Student: The target is an unannotated protein from an Actinomycetes bacterium.

Target sequence: MHHGDMKISRVIALSLSLALTSAGPTFADPAPTPTYDFKTLMEQYKIAKSAFQAEMSAREHLRATINQNFMSAVNDANRIAKNALRATKIPSAKSEVLAIQKAAIALANATRYSAILAMGQPPEEPLAPTKQEHSSKVAPLKKTKSPKVSASPSS

Starting binder: KKRRERLRKRKKRITKRFRAMIKAIERAARRSKDPEVAKYFKAARRIIRKSRRFNLRFFPRILENA

A model of the two together, with the target as the first chain:
Amino acid sequence: MHHGDMKISRVIALSLSLALTSAGPTFADPAPTPTYDFKTLMEQYKIAKSAFQAEMSAREHLRATINQNFMSAVNDANRIAKNALRATKIPSAKSEVLAIQKAAIALANATRYSAILAMGQPPEEPLAPTKQEHSSKVAPLKKTKSPKVSASPSS
Amino acid sequence: KKRRERLRKRKKRITKRFRAMIKAIERAARRSKDPEVAKYFKAARRIIRKSRRFNLRFFPRILENA
């Protein structure tokens, strides 16, 4: 269980709660007990799965961006230091160039490490709903009971 | 939540290190009597500022998701 470290997994948790509220008040058809509305649960699962996949893709892009920034910073530090070392013969200037190069690379490393750490754990993959017993059909509980009556208290 | 607080503290430390590094580069540039080395310190400052901008723009997005 490694979802708790990422805010991304919040979306996945929310989609499961809707399944628990599909047992409408007693005004729907007197169909079989609608403890599980598999069709609705499957729709919610598909939405959660799509969000999970989008988040995993965003995480991959984010990681690539972090690593690209690191490599660019290191390459720039090395290239500029090499050019400066070729251009000067003054020992104290060479020493300063090397100290700055080393510090720049250390800072690039610290930045990369902190950014990857901040990404944390990936989100948990949503779980597909389980089909209940062979009910030959799920009664269509999606019908609203207020065809022309206004305000079923939508709440 | 506690993780978000730790990340904020880490971001703060990294930002201080960028600031300290920029100051160190500026001091080195002022001390340098070699014009080629002065060019290097200007280029190094630009590189550090670029990395700092990345840090400032990127970390809020990560913390928002933490």
């Amino acid at each position: 269980m490694h979802h708790g470290d990422m805010k991304i997994s919040r979306v996945i948790a929310l989609s499961l709660s809707l399944a628990l509220t599909s047992a409408g008040p007693t005004f729907a058809d007197p169909a079989p007990t609608p403890t599980y509305d598999f069709k609705t649960l499957m729709e919610q699962y598909k939405i959660a799965k799509s969000a999970f996949q989008a988040e995993m893709s965003a995480r991959e892009h984010l990681r690539a961006t972090i690593n690209q920034n690191f490599m660019s910073a290191v390459n720039d530090a090395n290239r500029i230091a090499k050019n400066a070392l070729r251009a000067t013969k003054i020992p104290s200037a060479k020493s300063e160039v090397l100290a700055i190069q080393k510090a720049a690379i250390a800072l690039a490393n610290a930045t990369r490490y902190s950014a990857i750490l901040a990404m944390g754990q990936p989100p948990e993959e949503p779980l597909a709903p389980t089909k209940q017993e062979h009910s030959s059909k799920v009664a269509p509980l999606k019908k609203t009971k207020s065809p022309k009556v206004s305000a079923s208290p939508s709440s | 939540k506690k993780r978000r607080e730790r990340l904020r503290k880490r971001k703060k430390r990294i930002t201080k290190r960028f600031r300290a590094m920029i100051k160190a580069i500026e001091r080195a540039a002022r001390r340098s009597k070699d014009p080629e080395v002065a060019k290097y310190f200007k280029a190094a400052r630009r590189i550090i500022r670029k990395s700092r901008r990345f840090n400032l723009r990127f970390f809020p997005r990560i913390l928002e998701n933490a």

Tutor: Nothing here is measured in a lab; every structure and every effect comes from a computed prediction.

Student: The first mutant has R to D at position 57 and F to Y at position 59. Worth it?

Tutor: Probably, yes. A gain in binding is predicted. On the binder's second helix, F59 rests against target S114, and tyrosine, with its added hydroxyl, hydrogen bonds to that serine. Position 57 has no lasting contact either way, and binder I62 eases off target A118. The edits come together, so neither gets sole credit. Both go into the current lead.

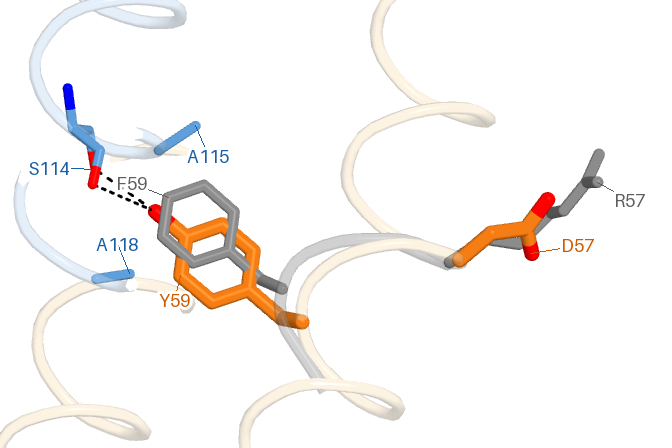
F to Y at position 59 and R to D at position 57, with old side chains gray, new ones orange, and target S114, A115 and A118 blue. In every panel, a dashed line is a polar contact in that particular model; a bond that most other predictions lack is treated as absent in the text.

Student: Claim: with I to N at position 62, the mutant binds about as well as the current lead. True or false?

Tutor: False; it is predicted to bind worse, so isoleucine stays. Either side chain at this second-helix position only grazes target L62 and A118, so the contacts explain little. A polar amide may be a poor neighbor for those nonpolar residues.

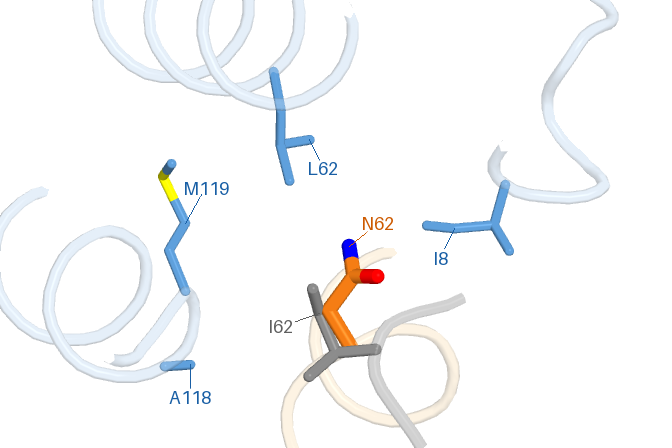
I to N at position 62, with target L62, A118 and M119.

Student: Does V to M at position 37 lose or gain affinity?

Tutor: It gains a great deal of predicted affinity and joins the current lead. Near the start of the second helix, binder V37 touches target T88, in a loop. Methionine instead reaches A93 and V97 on a target helix, and its longer, flexible chain probably fills that hydrophobic space better. Further away, binder R3 and L7 pick up target L117.

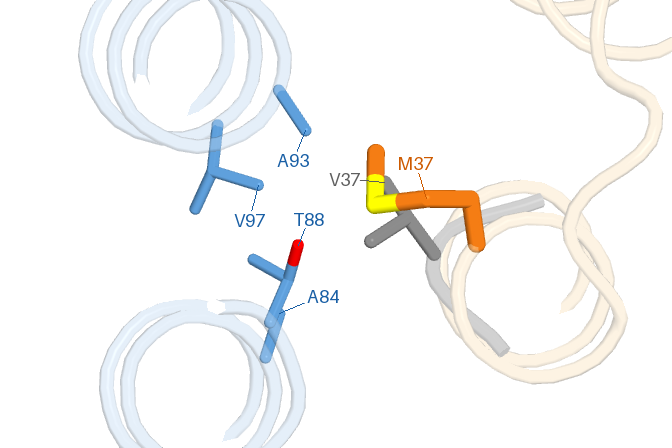
V to M at position 37, with target A84, T88, A93 and V97.

Student: Suppose someone makes F to L at position 54 and Y to A at position 59. Is that an upgrade?

Tutor: No, a large predicted downgrade. Binder F54, on the second helix, lies against target I66, N69 and T111, while leucine keeps only T111. Alanine gives up the tyrosine's hydrogen bonds to target S114 and its packing there and on A115 and A118. The binder shifts, plausibly because two smaller side chains leave this surface poorly covered.

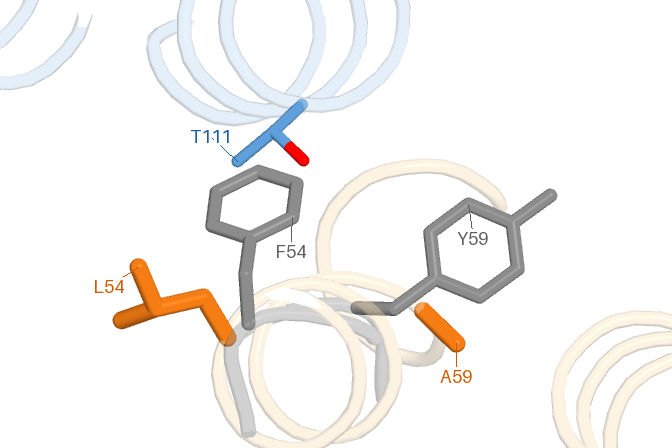
F to L at position 54 and Y to A at position 59, with target T111 and the old binder overlaid on the new pose.

Student: I'm thinking about R to M at position 10 with R to S at position 46. Worth it?

Tutor: Probably not; binding is predicted to fall sharply. R10, on the binder's first helix, leans on target S114 and L117, whereas methionine finds no stable partner. The pose shifts, and binder R3 and L7 lose their contacts. Position 46 has no regular contact before or after, which makes position 10 the likelier cause, though it isn't isolated.

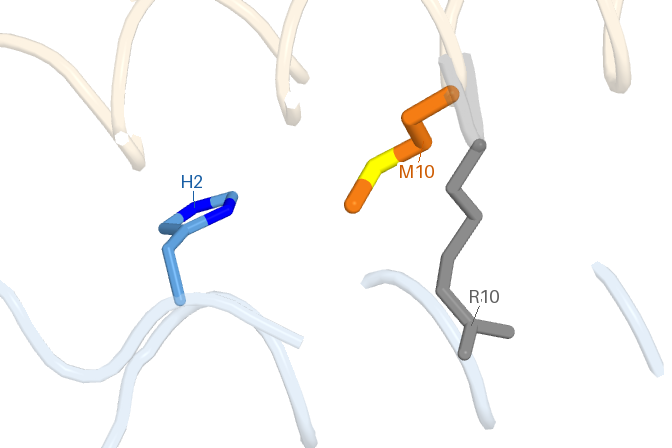
R to M at position 10, with target H2 and the old binder overlaid on the new pose.

Student: True or false: D to S at position 34 plus F to Y at position 54 binds about like the current lead?

Tutor: False; modelled binding is much worse. Tyrosine keeps target N69 but loses I66 and T111, perhaps because its hydroxyl doesn't fit where the plain ring sits. In the binder's loop, serine loses the aspartate's faint touch on target T88 and I90. Either edit could be responsible.

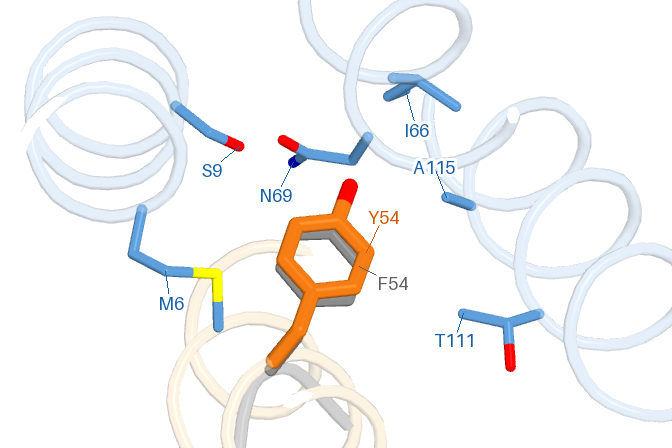
F to Y at position 54, with target I66, N69 and T111 and the old binder overlaid on the new pose.

Student: Is affinity lost or gained with M to Q at position 37 and Y to L at position 59?

Tutor: A large loss is predicted. The mutant can't be placed reliably on the target, so its new contacts are unknown. The current lead uses M37 against target A93 and V97, and Y59 against target S114, A115 and A118. Disturbing both ends of the interface may be too much.

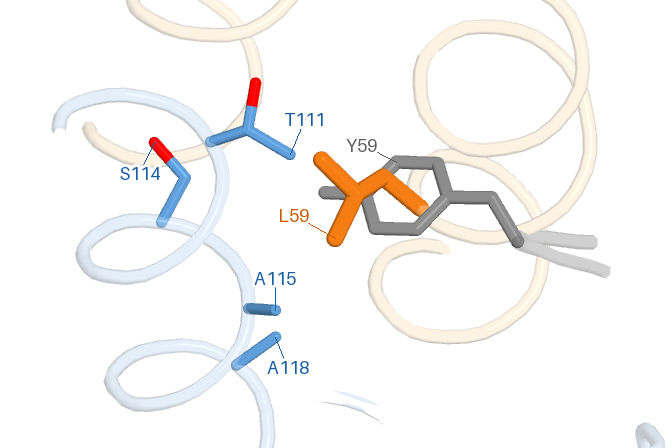
Y to L at position 59, with target T111, S114, A115 and A118.

Student: Would F to Y at position 18 with N to M at position 65 be an upgrade?

Tutor: Yes, a predicted upgrade, and both enter the current lead. On the first helix, the ring at 18 stays against target L107 and adds a hydrogen bond to T111. Near the binder's end, M65 brushes target L62, where asparagine has no settled contact. The hydroxyl pairing with threonine is a plausible reason, but methionine may contribute.

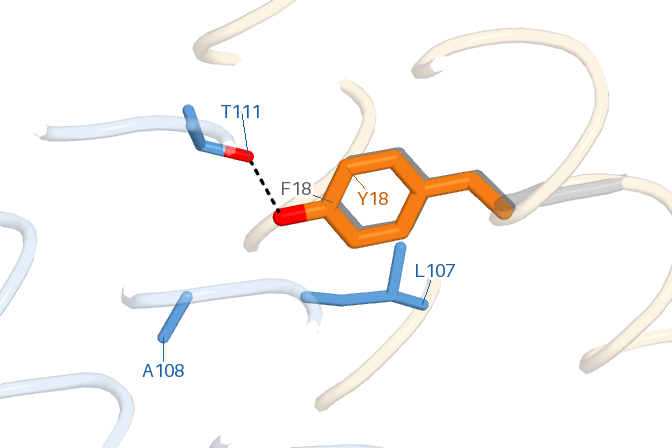
F to Y at position 18, with target L107, A108 and T111.

Student: Are K to R at position 9 and S to H at position 51 worth making?

Tutor: Not for binding; no change is expected, and neither is kept. Position 9 stays out of contact. Midway along the second helix, binder S51 skims target A73, while histidine hydrogen bonds to target N69 and D76 and presses on S72 and A73. However, binder R3 and L7 let go of target L117, which may offset that.

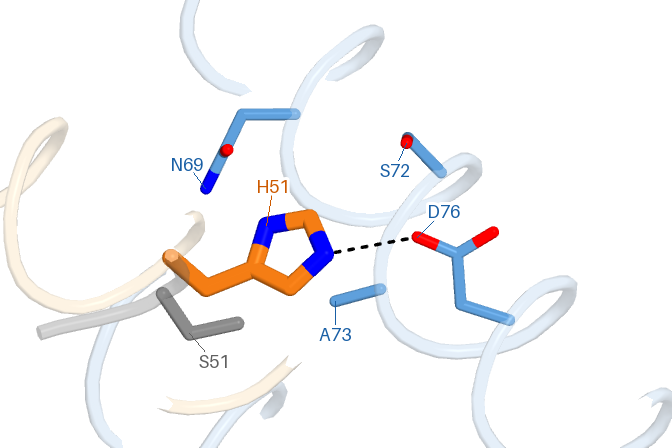
S to H at position 51, with target N69, S72, A73 and D76.

Student: Claim: Y to V at position 40 leaves binding about equal. True or false?

Tutor: False; predicted binding is far weaker. Binder Y40, on the second helix, nestles among target I80, A84, V97 and I100 and hydrogen bonds to the V97 backbone. Valine reaches only A84, and binder E36, M37 and A43 lose contacts too. It seems too short to span this hydrophobic groove, and it has no hydroxyl.

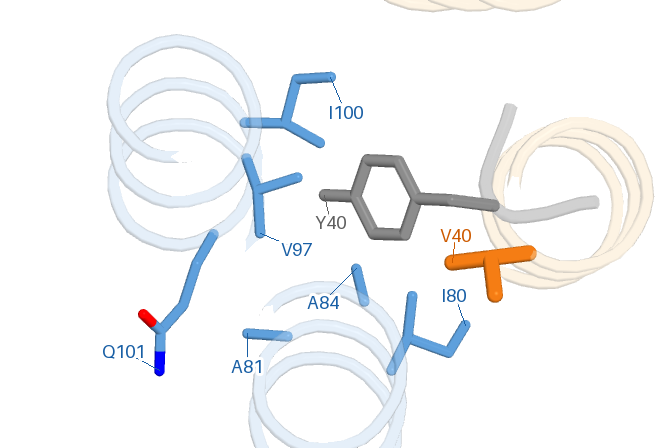
Y to V at position 40, with target I80, A84, V97 and I100.

Student: Does S to H at position 51 alone lose or gain affinity?

Tutor: Neither, by prediction, so serine stays. Histidine again hydrogen bonds to target N69 and D76, and again the binder's contacts with target L117 disappear, this time along with A77. A richer local network may simply trade against fit elsewhere.

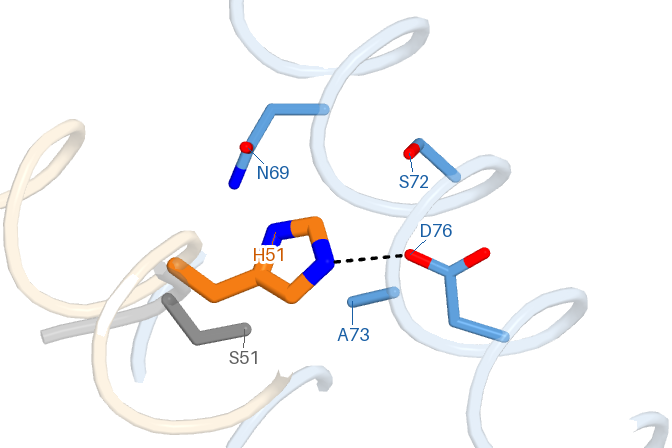
S to H at position 51, with target N69, S72, A73 and D76.

Student: Suppose R to A at position 13 accompanies Y to V at position 40. An upgrade?

Tutor: No, a steep downgrade in the prediction. Neither residue at position 13, on the first helix, holds on to the target. Valine once more keeps only target A84, and since that edit is very costly alone, it probably explains this result too.

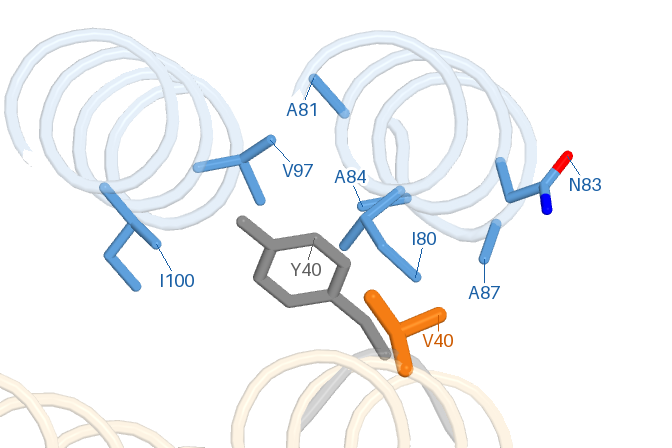
Y to V at position 40, with target I80, A84, A87, V97 and I100.

Student: How about A to K at position 28 with F to Y at position 41? Worth it?

Tutor: Not for binding, which is expected to stay level, so the current lead stands. On the first helix, lysine turns a marginal contact with target E96 into a salt bridge. On the second, either ring at 41 lies against target E96 and I100. The bridge may be worth little in water, or be offset as binder M21 leaves target I100 and the contacts with target L117 lapse.

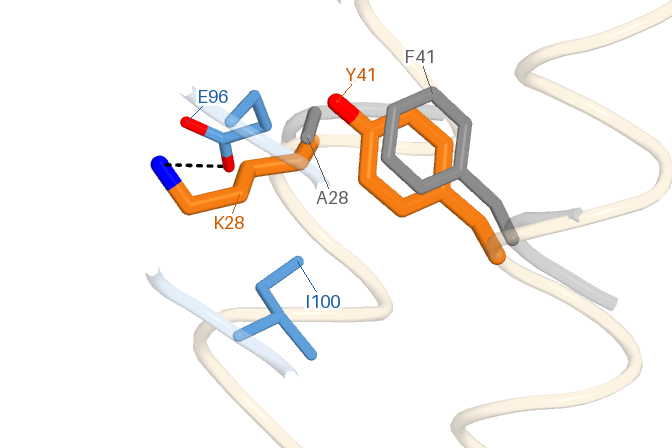
F to Y at position 41 and A to K at position 28, with target E96 and I100.

Student: True or false: Y to L at position 18 with F to Q at position 58 roughly matches the current lead?

Tutor: False; it is computed to bind far worse, with no trustworthy placement. It gives up binder Y18, which meets target L107 and T111, and F58, which covers target L62 and T65 from the second helix. Losing two aromatic rings likely hurts, but their shares can't be separated.

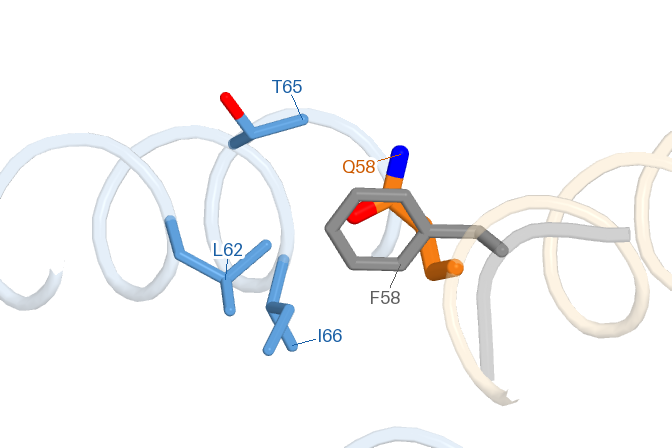
F to Q at position 58, with target L62, T65 and I66.

Student: Which way does affinity go with M to Q at position 37 and Y to D at position 40?

Tutor: It is predicted to drop. The binder sits differently: both positions leave the patch around target V97, with glutamine hydrogen bonding to the backbone of target A118 and M119, and aspartate touching A118. Polar and charged side chains presumably suit the original nonpolar patch poorly.

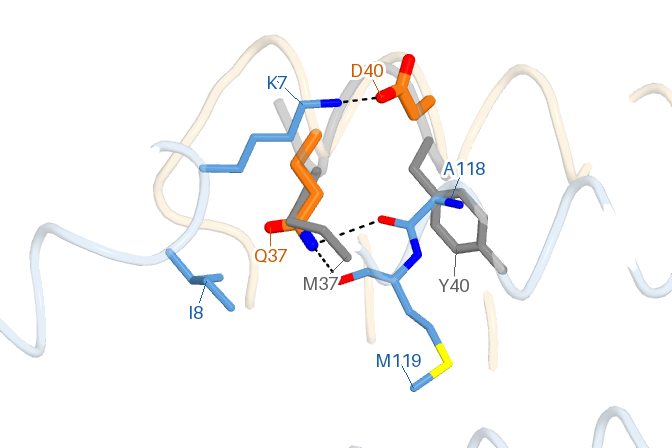
Y to D at position 40 and M to Q at position 37, with target A118 and M119 and the old binder overlaid on the new pose.

Student: Suppose someone tries A to R at position 44. Is that an upgrade?

Tutor: No, a major predicted downgrade. Binder A44, on the second helix, sits just within reach of target I80 and I100. Arginine ends up in another pose, forming a salt bridge with target E55 but lying near the like charge of target R59. Probably the original site can't house such a long, charged side chain.

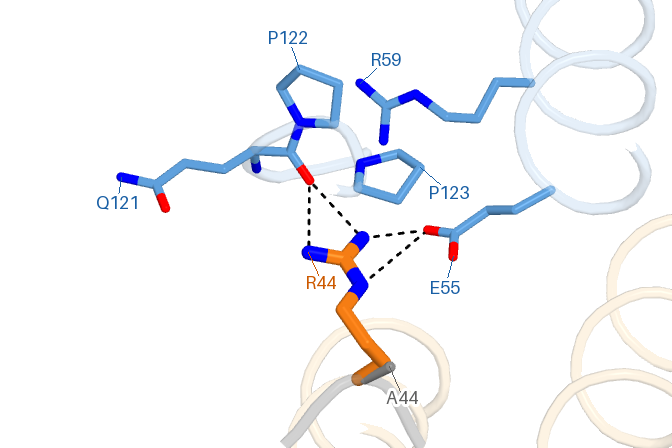
A to R at position 44, with target E55, R59, Q121 and P123 and the old binder overlaid on the new pose.

Student: Is Y to F at position 59 worth it?

Tutor: Not for binding; no change is expected, and tyrosine stays. Phenylalanine loses the hydrogen bond to target S114 but still covers S114, A115 and A118. That suggests the ring matters more than the hydroxyl here, and cautions against crediting that bond for the first mutant's gain.

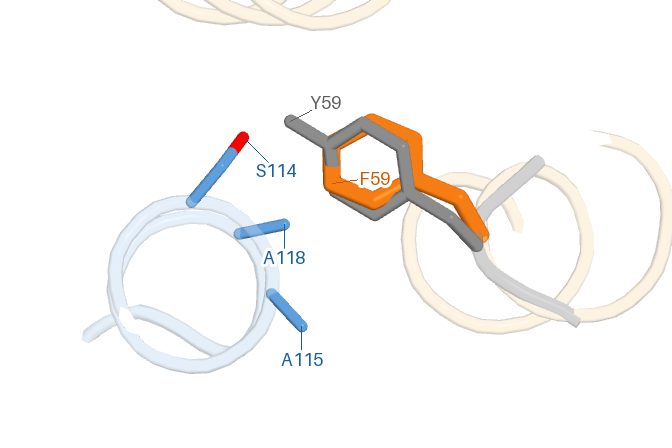
Y to F at position 59, with target S114, A115 and A118.

Student: Claim: Y to W at position 18 binds about as well as the current lead. True or false?

Tutor: False; predicted binding is much poorer. Tryptophan keeps target L107 but loses the hydrogen bond to T111, and contacts with target L117 and A87 go as well. Both the missing hydroxyl and the bulkier ring may play a part.

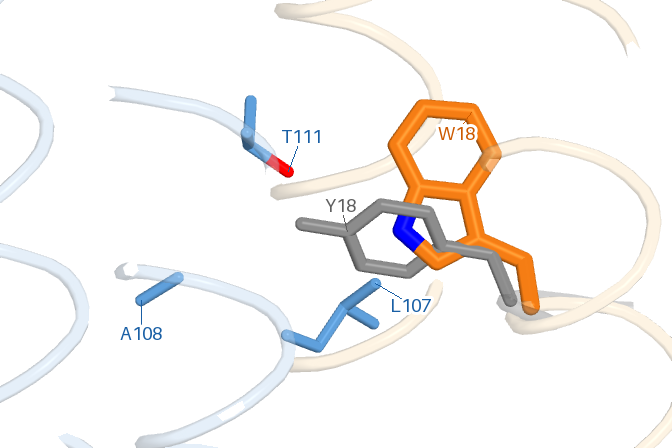
Y to W at position 18, with target L107, A108 and T111.

Student: Do E to D at position 36 and A to I at position 44 lose or gain affinity?

Tutor: They lose predicted affinity. Either acid at 36, early in the second helix, touches target A87, and isoleucine only skirts target I80, I100 and A104. Binder R3 loses target L117, and binder Y59 loses target A115. Added bulk at 44 might nudge the binder, but the local contacts don't settle it.

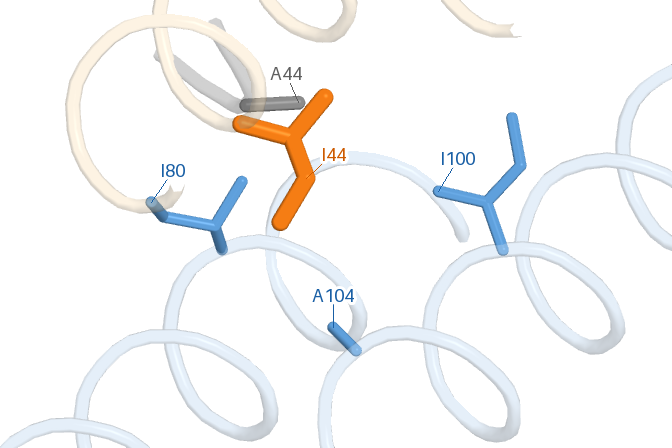
A to I at position 44, with target I80, I100 and A104.

Student: Which design is best overall?

Tutor: The current lead, with F to Y at positions 18 and 59, V to M at position 37, R to D at position 57 and N to M at position 65. It is predicted to bind far better than the start, with a confidently modelled interface.

Final binder: KKRRERLRKRKKRITKRYRAMIKAIERAARRSKDPEMAKYFKAARRIIRKSRRFNLDFYPRILEMA

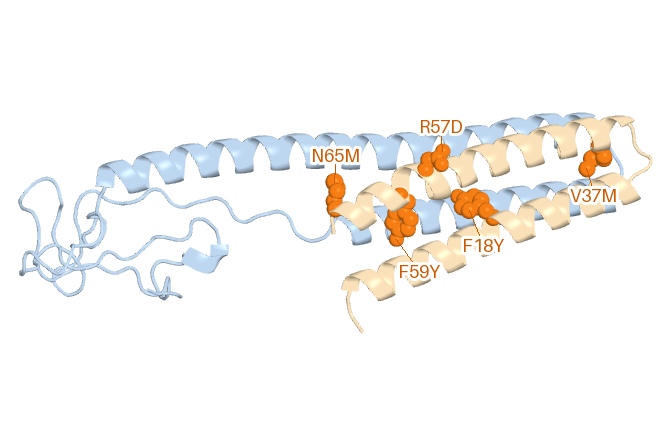
The final complex, with the target pale blue, the binder pale orange and side chains that differ from the start as orange spheres.

Student: What does this target want from a binder?

Tutor: The predictions favor two helices laid along a largely hydrophobic surface. The clearest preferences are methionine at binder position 37, reaching target A93 and V97, tyrosine at 40 between target I80 and I100, and tyrosine at 18 against target L107 and T111. Position 59 takes tyrosine or phenylalanine, 62 prefers isoleucine to a polar amide, and 44 does best small. Paired edits suggest, less firmly, keeping binder R10, F54 and F58.

They disfavor shrinking the aromatic residues, putting polar groups against the nonpolar patches, and adding bulk at 18 or 44. Extra hydrogen bonds or a salt bridge, as at 51 and 28, bring no predicted gain in these mutants, so weigh each new contact against what is lost elsewhere.